# Tuning a helical minibinder against PyrR

The target was the bacterial bifunctional protein PyrR, modelled with this sequence: MEKIIIDAEQFQRTISRISHQIIEKHSSLDNLVLVGIKRRGAEIAEMLQSRIAELAQTELPLMALDITFYRDDLHLDHQDPVYTGVESQIDITGKNVILIDDVLFTGRTIRAALDALLDFGRATRIELVILVDRGHRELPIRADYVGKNIPTARTEQVQVRTQFYDGMNQVVLIRAKDE

The starting design was a 76-residue minibinder: PPPTAEELAQQLAELKRELRRRAETADPELRPLFETAAKQVEQRIAVGKRARGLRRALRRYRRVYRLLRREQRRRQ

Backbone model:
Amino acid sequence: MEKIIIDAEQFQRTISRISHQIIEKHSSLDNLVLVGIKRRGAEIAEMLQSRIAELAQTELPLMALDITFYRDDLHLDHQDPVYTGVESQIDITGKNVILIDDVLFTGRTIRAALDALLDFGRATRIELVILVDRGHRELPIRADYVGKNIPTARTEQVQVRTQFYDGMNQVVLIRAKDE
Amino acid sequence: PPPTAEELAQQLAELKRELRRRAETADPELRPLFETAAKQVEQRIAVGKRARGLRRALRRYRRVYRLLRREQRRRQ
């Protein structure tokens, strides 16, 4: 059983709000780099990039980050396609990185992403954007920008859907008992 | 003496070539992983300016290479 918790209109308003927050928090956009964690994080980063370009007339550099080889366990079974990434040559040394992902759960994905970023240089600062914080953190990691805080049971799944892959932008809650 | 950034980049380039060579004969399920690893090594070479960062990348992708090779042999 699934329940829509962020519909398409709310989704767009959330992207716009976070875009405004990013613009307001930084006196200059010249050192900002958007880094989206594949897959949905990279799509959200593209939405933020586009909205910021509309609002501030500035197209921020954007890198998609594949963390497959930075997780503690390399899982070879049922690997999602790993070829959706943008080829990136962004040196983040001295930059203010805005790291983007769709859902914050345990924090382990963000830890892996932080490790992966070290291979691209030493950023001056790394800020975190999370569209949905669903709770159950196991690491001391929280976002600087949150779309929505949605407390969930561990058995529930939060799924972020995007226009390009799913035909709509929305966030749904799925009960694991209907497996 | 510790390797220079240039020497580390050359070792990464050799690893990239080896990853791509293995991809040519890898099982279909493993081929994308070999190819992705090679692409990521190429990205690290392109952005890496300092020996420390290149050494980190070399250590990581050698481990990835060994893991992928082990998994390929298990499937053969």
């Amino acid at each position: 059983m699934e329940k829509i918790i962020i519909d398409a209109e709310q989704f767009q308003r959330t992207i716009s709000r976070i875009s405004h927050q990013i613009i307001e928090k930084h006196s200059s956009l010249d050192n900002l780099v958007l880094v989206g964690i594949k897959r949905r994080g990279a799509e959200i980063a593209e939405m933020l990039q586009s909205r910021i370009a509309e609002l501030a007339q500035t197209e921020l550099p954007l890198m998609a980050l594949d963390i497959t080889f930075y997780r503690d366990d390399l899982h070879l079974d049922h690997q999602d396609p790993v070829y959706t990434g943008v080829e990136s040559q962004i040196d983040i040394t001295g930059k203010n990185v805005i790291l983007i992902d769709d859902v914050l759960f345990t924090g382990r994905t963000i830890r892996a992403a932080l490790d992966a970023l070290l291979d691209f240089g030493r950023a001056t600062r790394i800020e975190l954007v999370i569209l949905v914080d669903r709770g159950h953190r196991e690491l001391p990691i929280r976002a600087d920008y949150v779309g929505k805080n949605i407390p969930t049971a561990r058995t529930e799944q939060v799924q972020v859907r995007t226009q390009f892959y799913d035909g709509m932008n929305q966030v749904v809650l799925i009960r694991a008992k209907d497996e | 003496p510790p390797p220079t950034a240039e020497e580390l980049a050359q070792q990464l380039a050799e690893l990239k070539r080896e990853l791509r060579r293995r991809a040519e004969t890898a099982d279909p399920e493993l081929r994308p992983l070999f190819e992705t690893a090679a692409k990521q090594v190429e990205q690290r070479i392109a952005v890496g300016k300092r020996a420390r960062g290149l050494r980190r990348a070399l250590r990581r992708y050698r481990r990835v290479y060994r893991l992928l090779r082990r998994e390929q042999r298990r499937r053969q």

The site on PyrR combined loops and a helix. One loop presented the aromatic pair F69 and Y70, flanked by D66 and L76, while the helix supplied the acidic D115 and D119 alongside the hydrophobic L118 and F120. The binder lay across this surface with its second and third helices, reaching as far as the target's Q89.

All structures and outcomes here came from a structure prediction model, not from measurement, and real binding may differ. Each variant was compared with the parent sequence, meaning the best design up to that point.

## 1. R to G at position 60

Changing R to G at position 60, in the binder's third helix, was predicted to be severely damaging. The arginine had hydrogen-bonded to the backbone of target F69, rested against Y70 and formed a salt bridge with D115, linking the loop and helix of the site.

With glycine, the binder could not be placed reliably on the target. Losing those interactions was a likely cause, and glycine's flexibility may also have weakened the helix. The arginine stayed.

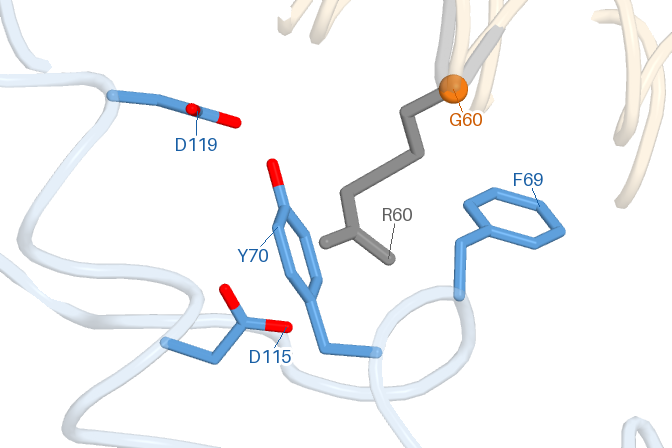
R to G at position 60, overlaid on the parent's pose, with the old side chain in gray, the new residue in orange and target F69, Y70, D115 and D119 in blue. Here and below, any dashes link polar atoms that lie close in one sampled model; only those that persist from model to model count as bonds in the text.

## 2. T to L at position 36

Predicted affinity increased with T to L at position 36, in the second helix. Threonine had touched only F69 on the target, whereas leucine also reached D66 and T68. Elsewhere, binder R50 gained a hydrogen bond to target T93.

The longer side chain probably covered the loop more fully, and leucine generally suits a helix better than the β-branched threonine. This variant became the parent sequence.

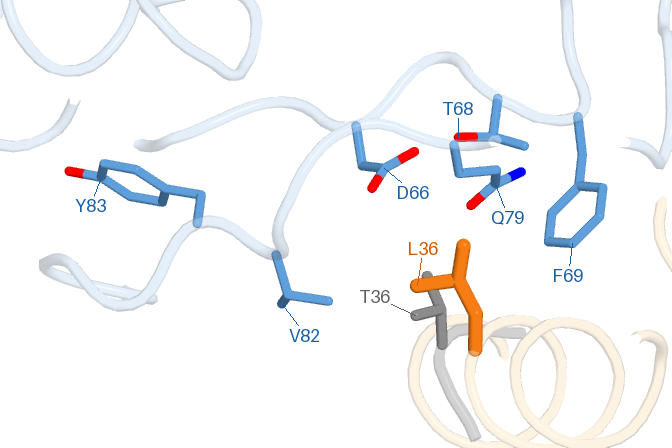
T to L at position 36, with target D66, T68, F69, Q79, V82 and Y83.

## 3. Q to Y at position 43

The variant with Q to Y at position 43 scored below the parent sequence. Both side chains lay against target Q89 from the second helix, so the ring found no new partner.

Nearby, binder K39 lost its salt bridge to target E87, although it also escaped the like charge of target K38. Binder Q40 traded its hydrogen bond with the side chain of target D66 for one with the backbone. The bulky ring may have disturbed its polar neighbours for little return, and glutamine was retained.

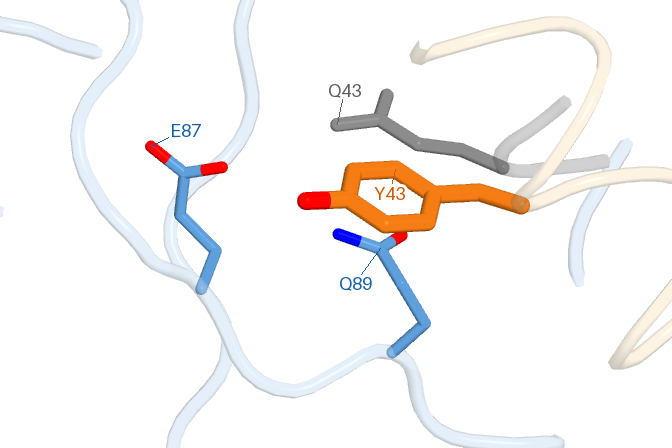
Q to Y at position 43, beside target E87 and Q89.

## 4. R to H at position 44

Substituting R to H at position 44, also in the second helix, was predicted to be harmful. Histidine preserved the arginine's hydrogen bond to target Y70 and its packing against D119 and F120, but the salt bridge to D119 disappeared.

Histidine is shorter and mostly uncharged at neutral pH, which suggested that the charge pairing mattered. New contacts from binder Q40 to the backbone of target D66, and from binder Y61 to target F69, did not compensate. The substitution was dropped.

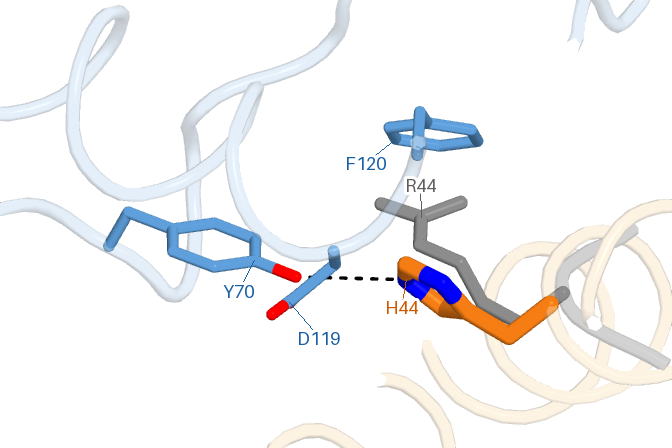
R to H at position 44, with target Y70, D119 and F120.

## 5. G to I at position 53

G to I at position 53, in the third helix, was predicted to be helpful. Glycine had only grazed target D119, while isoleucine settled against it. Binder L33 also picked up a contact with target F69.

A side chain here plausibly filled a gap beside the target's helix, and replacing glycine may have steadied the binder's own helix. The substitution was carried forward alongside L36.

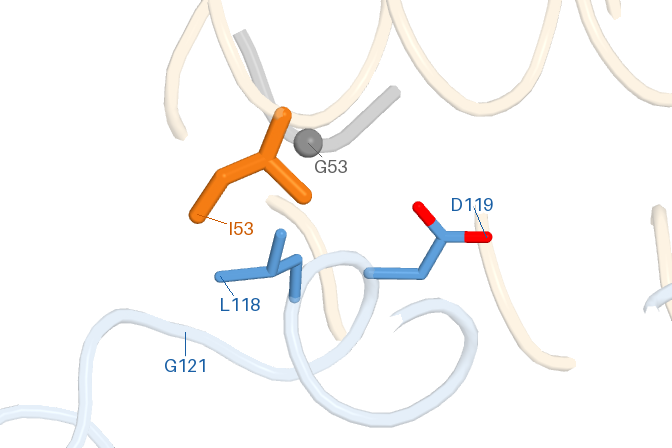
G to I at position 53, near target L118, D119 and G121.

## 6. V to A at position 47

With V to A at position 47, predicted affinity decreased. From the second helix, valine had nestled against target Q89, D91 and F120, but alanine made no lasting contact with PyrR.

A lone methyl group was apparently too short to reach this patch, including the hydrophobic ring of target F120. Although binder L33 gained a contact with target H78, the parent sequence stayed ahead.

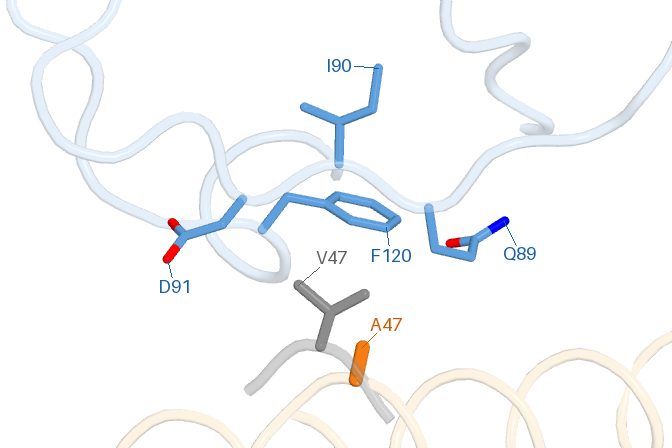
V to A at position 47, with target Q89, I90, D91 and F120.

## 7. L to F at position 67

L to F at position 67, in the third helix, was predicted to be tolerated, with no clear gain. Leucine had no consistent partner in the parent's model, whereas phenylalanine met target L74 and L76.

That was a reasonable hydrophobic match, but binder V47 lost touch with target D91, and binder R50 lost its hydrogen bond and packing with target T93. The gains and losses may have cancelled, and leucine remained.

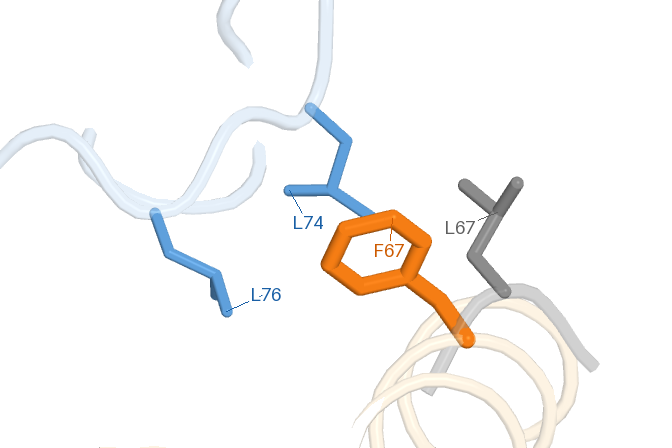
L to F at position 67, next to target L74 and L76.

## 8. Y to F at position 61

The substitution Y to F at position 61 was predicted to be advantageous. This third-helix tyrosine had formed a hydrogen bond with target Y70. Without the hydroxyl, the ring instead packed against both F69 and Y70 of the target.

A hydrogen bond at an interface must repay the cost of removing water from its polar groups. Here, nonpolar contact with the aromatic pair seemed to be worth more. F61 joined L36 and I53 in the parent sequence.

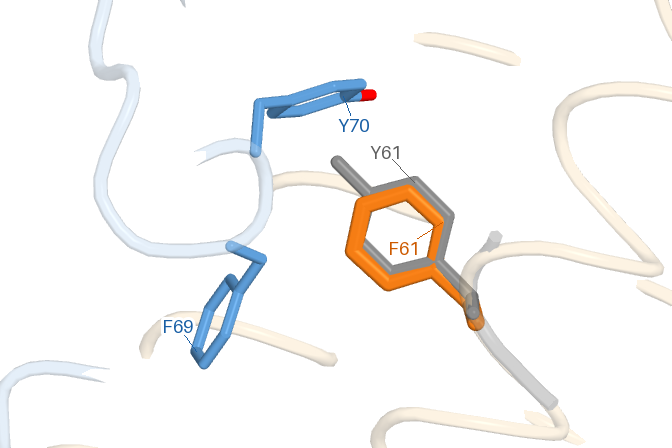
Y to F at position 61, with target F69 and Y70.

## 9. P to E at position 32

Predicted affinity was essentially unchanged by P to E at position 32, early in the second helix. Proline had made no regular contact with PyrR, and glutamate merely brushed target Q79. The position probably lay too far toward the rim for either residue to contribute much, and the substitution was not kept.

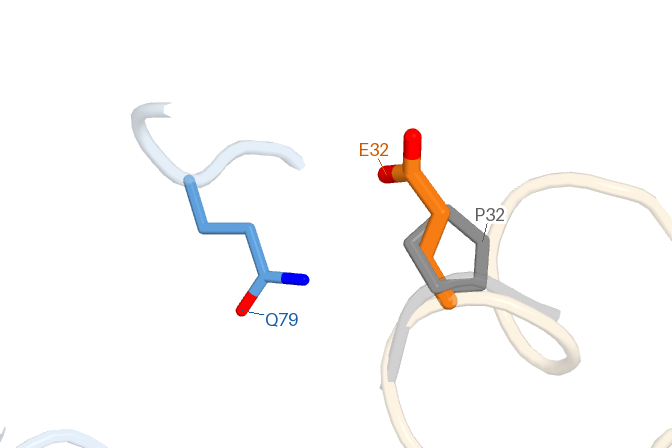
P to E at position 32, near target Q79.

## 10. Q to V at position 40

Q to V at position 40, in the second helix, was predicted to be damaging. Glutamine had hydrogen-bonded to target D66 while lying against F69. Valine did neither and made only glancing contact with target Y70.

The position appeared to need both reach and a polar tip, which a short, branched hydrocarbon could not supply. Glutamine stayed in place.

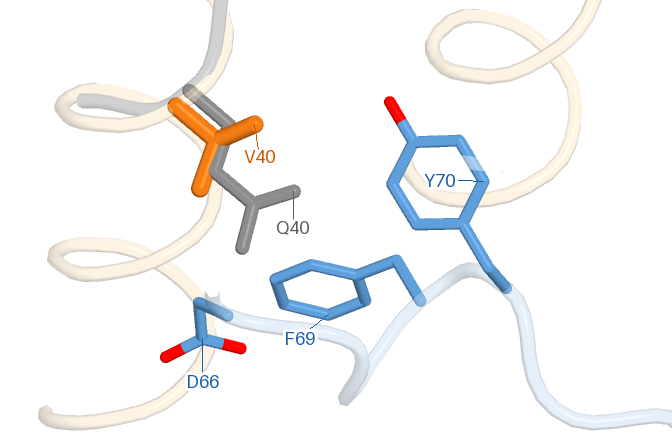
Q to V at position 40, with target D66, F69 and Y70.

## 11. E to S at position 29

E to S at position 29, in a binder loop, was predicted to be harmless but no improvement. Glutamate had not engaged the target in any sustained way, and serine only skimmed target H78, as might be expected at a peripheral position. A salt bridge appeared between binder R50 and target D91 without a clear benefit, so the parent sequence was unchanged.

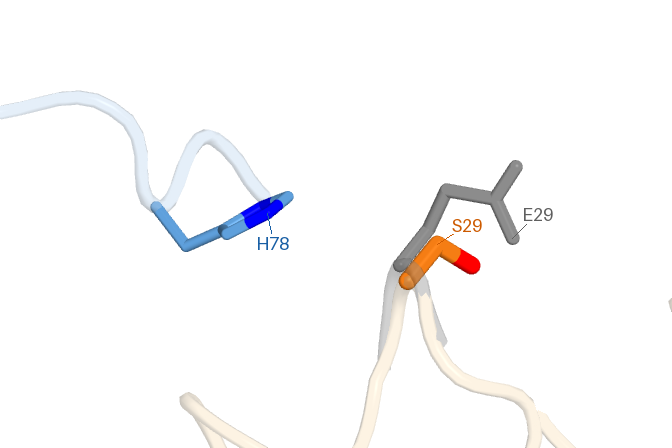
E to S at position 29, near target H78.

## 12. F to I at position 61

The variant with F to I at position 61 scored far below the parent sequence. Where phenylalanine had pressed against target F69 and Y70, isoleucine hardly reached F69. The hydrogen bond from binder Q40 to target D66 was lost as well.

Hydrophobicity alone was evidently not enough. Taken with the tyrosine comparison, this suggested a preference for the size and flat shape of an aromatic ring, ideally without a hydroxyl. Phenylalanine was retained.

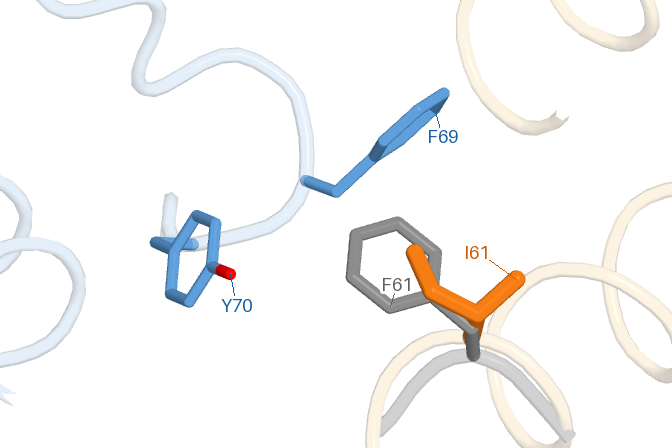
F to I at position 61, beside target F69 and Y70.

## 13. R to Y at position 56

Predicted affinity decreased sharply with R to Y at position 56. From the third helix, arginine had formed salt bridges with target D115 and D119 and leaned on L118. Tyrosine offered only a hydrogen bond to D115.

Those acidic residues sat about one turn apart on the target's helix, where arginine's broad, positively charged tip could engage both. A neutral hydroxyl was probably a poor replacement, and the variant was set aside.

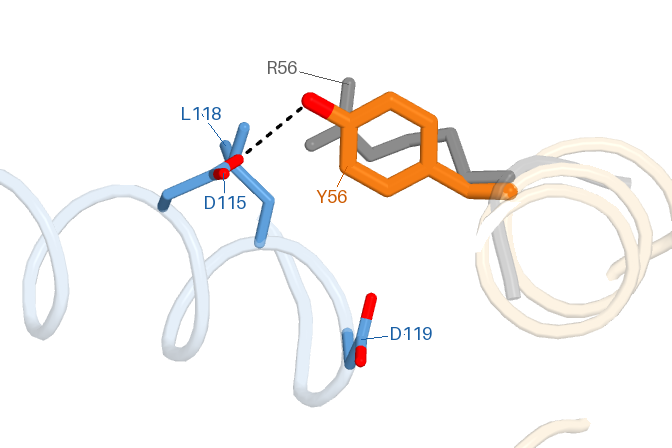
R to Y at position 56, with target D115, L118 and D119.

## 14. I to H at position 53

I to H at position 53 scored about level with the parent sequence. Isoleucine's contact with target D119 gave way to a histidine contact with G121. Binder Q40 also gained packing against target D66, as did binder V47 against target I90.

Since these dissimilar residues fared alike and glycine had trailed isoleucine, having a substantial side chain may have mattered more than its chemistry. Isoleucine stayed.

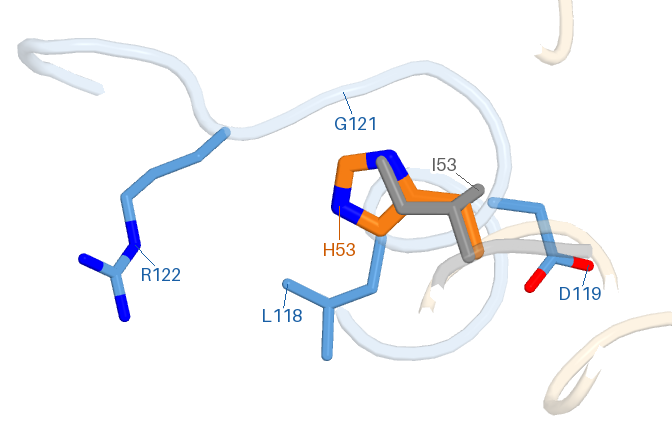
I to H at position 53, among target L118, D119, G121 and R122.

## 15. V to L at position 47

V to L at position 47 was predicted to be tolerated, making little difference. Leucine kept valine's contacts with target Q89, D91 and F120 and added I90. Meanwhile, binder R50 formed a salt bridge with target D91, and binder I53 reached target G121.

The contacts alone did not explain the lack of improvement. Alanine had seemed too small, so perhaps valine already provided all the useful bulk. It remained in the parent sequence.

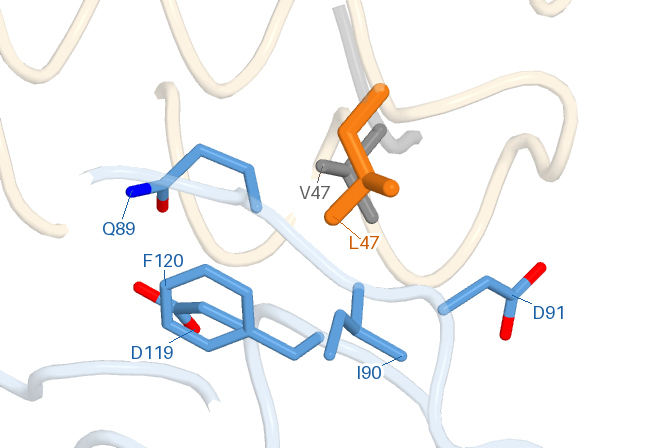
V to L at position 47, with target Q89, I90, D91, D119 and F120.

## 16. R to N at position 44

R to N at position 44 was predicted to be harmful. Arginine's hydrogen bond to target Y70, salt bridge to D119 and packing against D119 and F120 were reduced to faint contacts with Y70 and D119. The hydrogen bond from binder Q40 also moved to the backbone of target D66.

Like histidine, asparagine lacked arginine's length and dependable positive charge, a plausible reason for both setbacks. Arginine was kept.

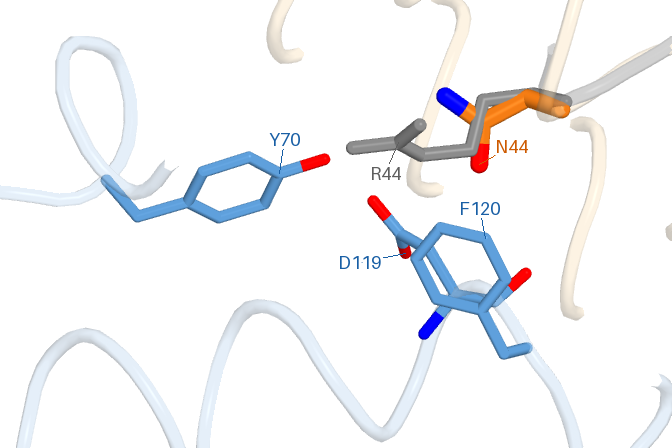
R to N at position 44, near target Y70, D119 and F120.

## 17. L to T at position 36

L to T at position 36, which restored the starting residue, scored below the parent sequence. Threonine held on to target F69 but gave up D66 and T68. Added packing from binder Q40 to target D66 and from binder V47 to target I90 did not offset this.

Leucine's advantage, probably its longer reach along the loop, thus persisted after the changes at positions 53 and 61. It was retained.

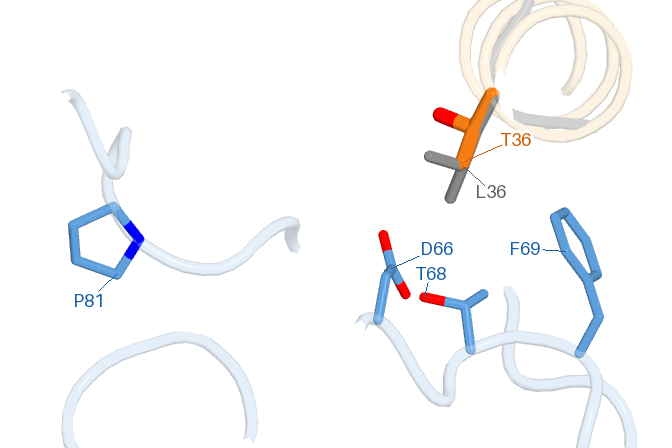
L to T at position 36, with target D66, T68, F69 and P81.

## The final design

The best design overall had this sequence: PPPTAEELAQQLAELKRELRRRAETADPELRPLFELAAKQVEQRIAVGKRARILRRALRRFRRVYRLLRREQRRRQ

It combined T to L at position 36, G to I at position 53 and Y to F at position 61. It scored far above the starting design, and its interface was predicted with confidence.

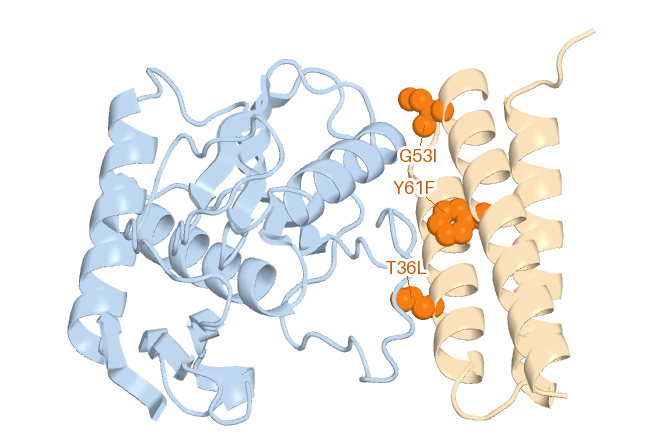
The whole final complex, with the target in pale blue, the binder in pale orange and the side chains that differ from the start as orange spheres.

## What PyrR wanted from a binder

Opposite the target's acidic D115 and D119, the predictions favored arginine at binder positions 44, 56 and 60. Every replacement tried there lowered predicted affinity, steeply so for tyrosine at 56 and glycine at 60.

Along the target loop from D66 to Y70, they favored phenylalanine at binder position 61 against the aromatic pair, leucine at 36 for broad packing, and glutamine at 40 for its hydrogen bond to target D66. Position 47 did best with a hydrophobic side chain such as valine or leucine, while position 53 accepted isoleucine or histidine. The substitutions tried at positions 29, 32 and 67 made little difference.

The predictions argued against removing the arginines' charge, shortening the side chains at 36, 40 or 47, leaving glycine at 53, giving up the ring at 61, or putting tyrosine at 43. They favored a binder that kept its salt bridges to the target's helix and fitted closely around the target's F69 and Y70.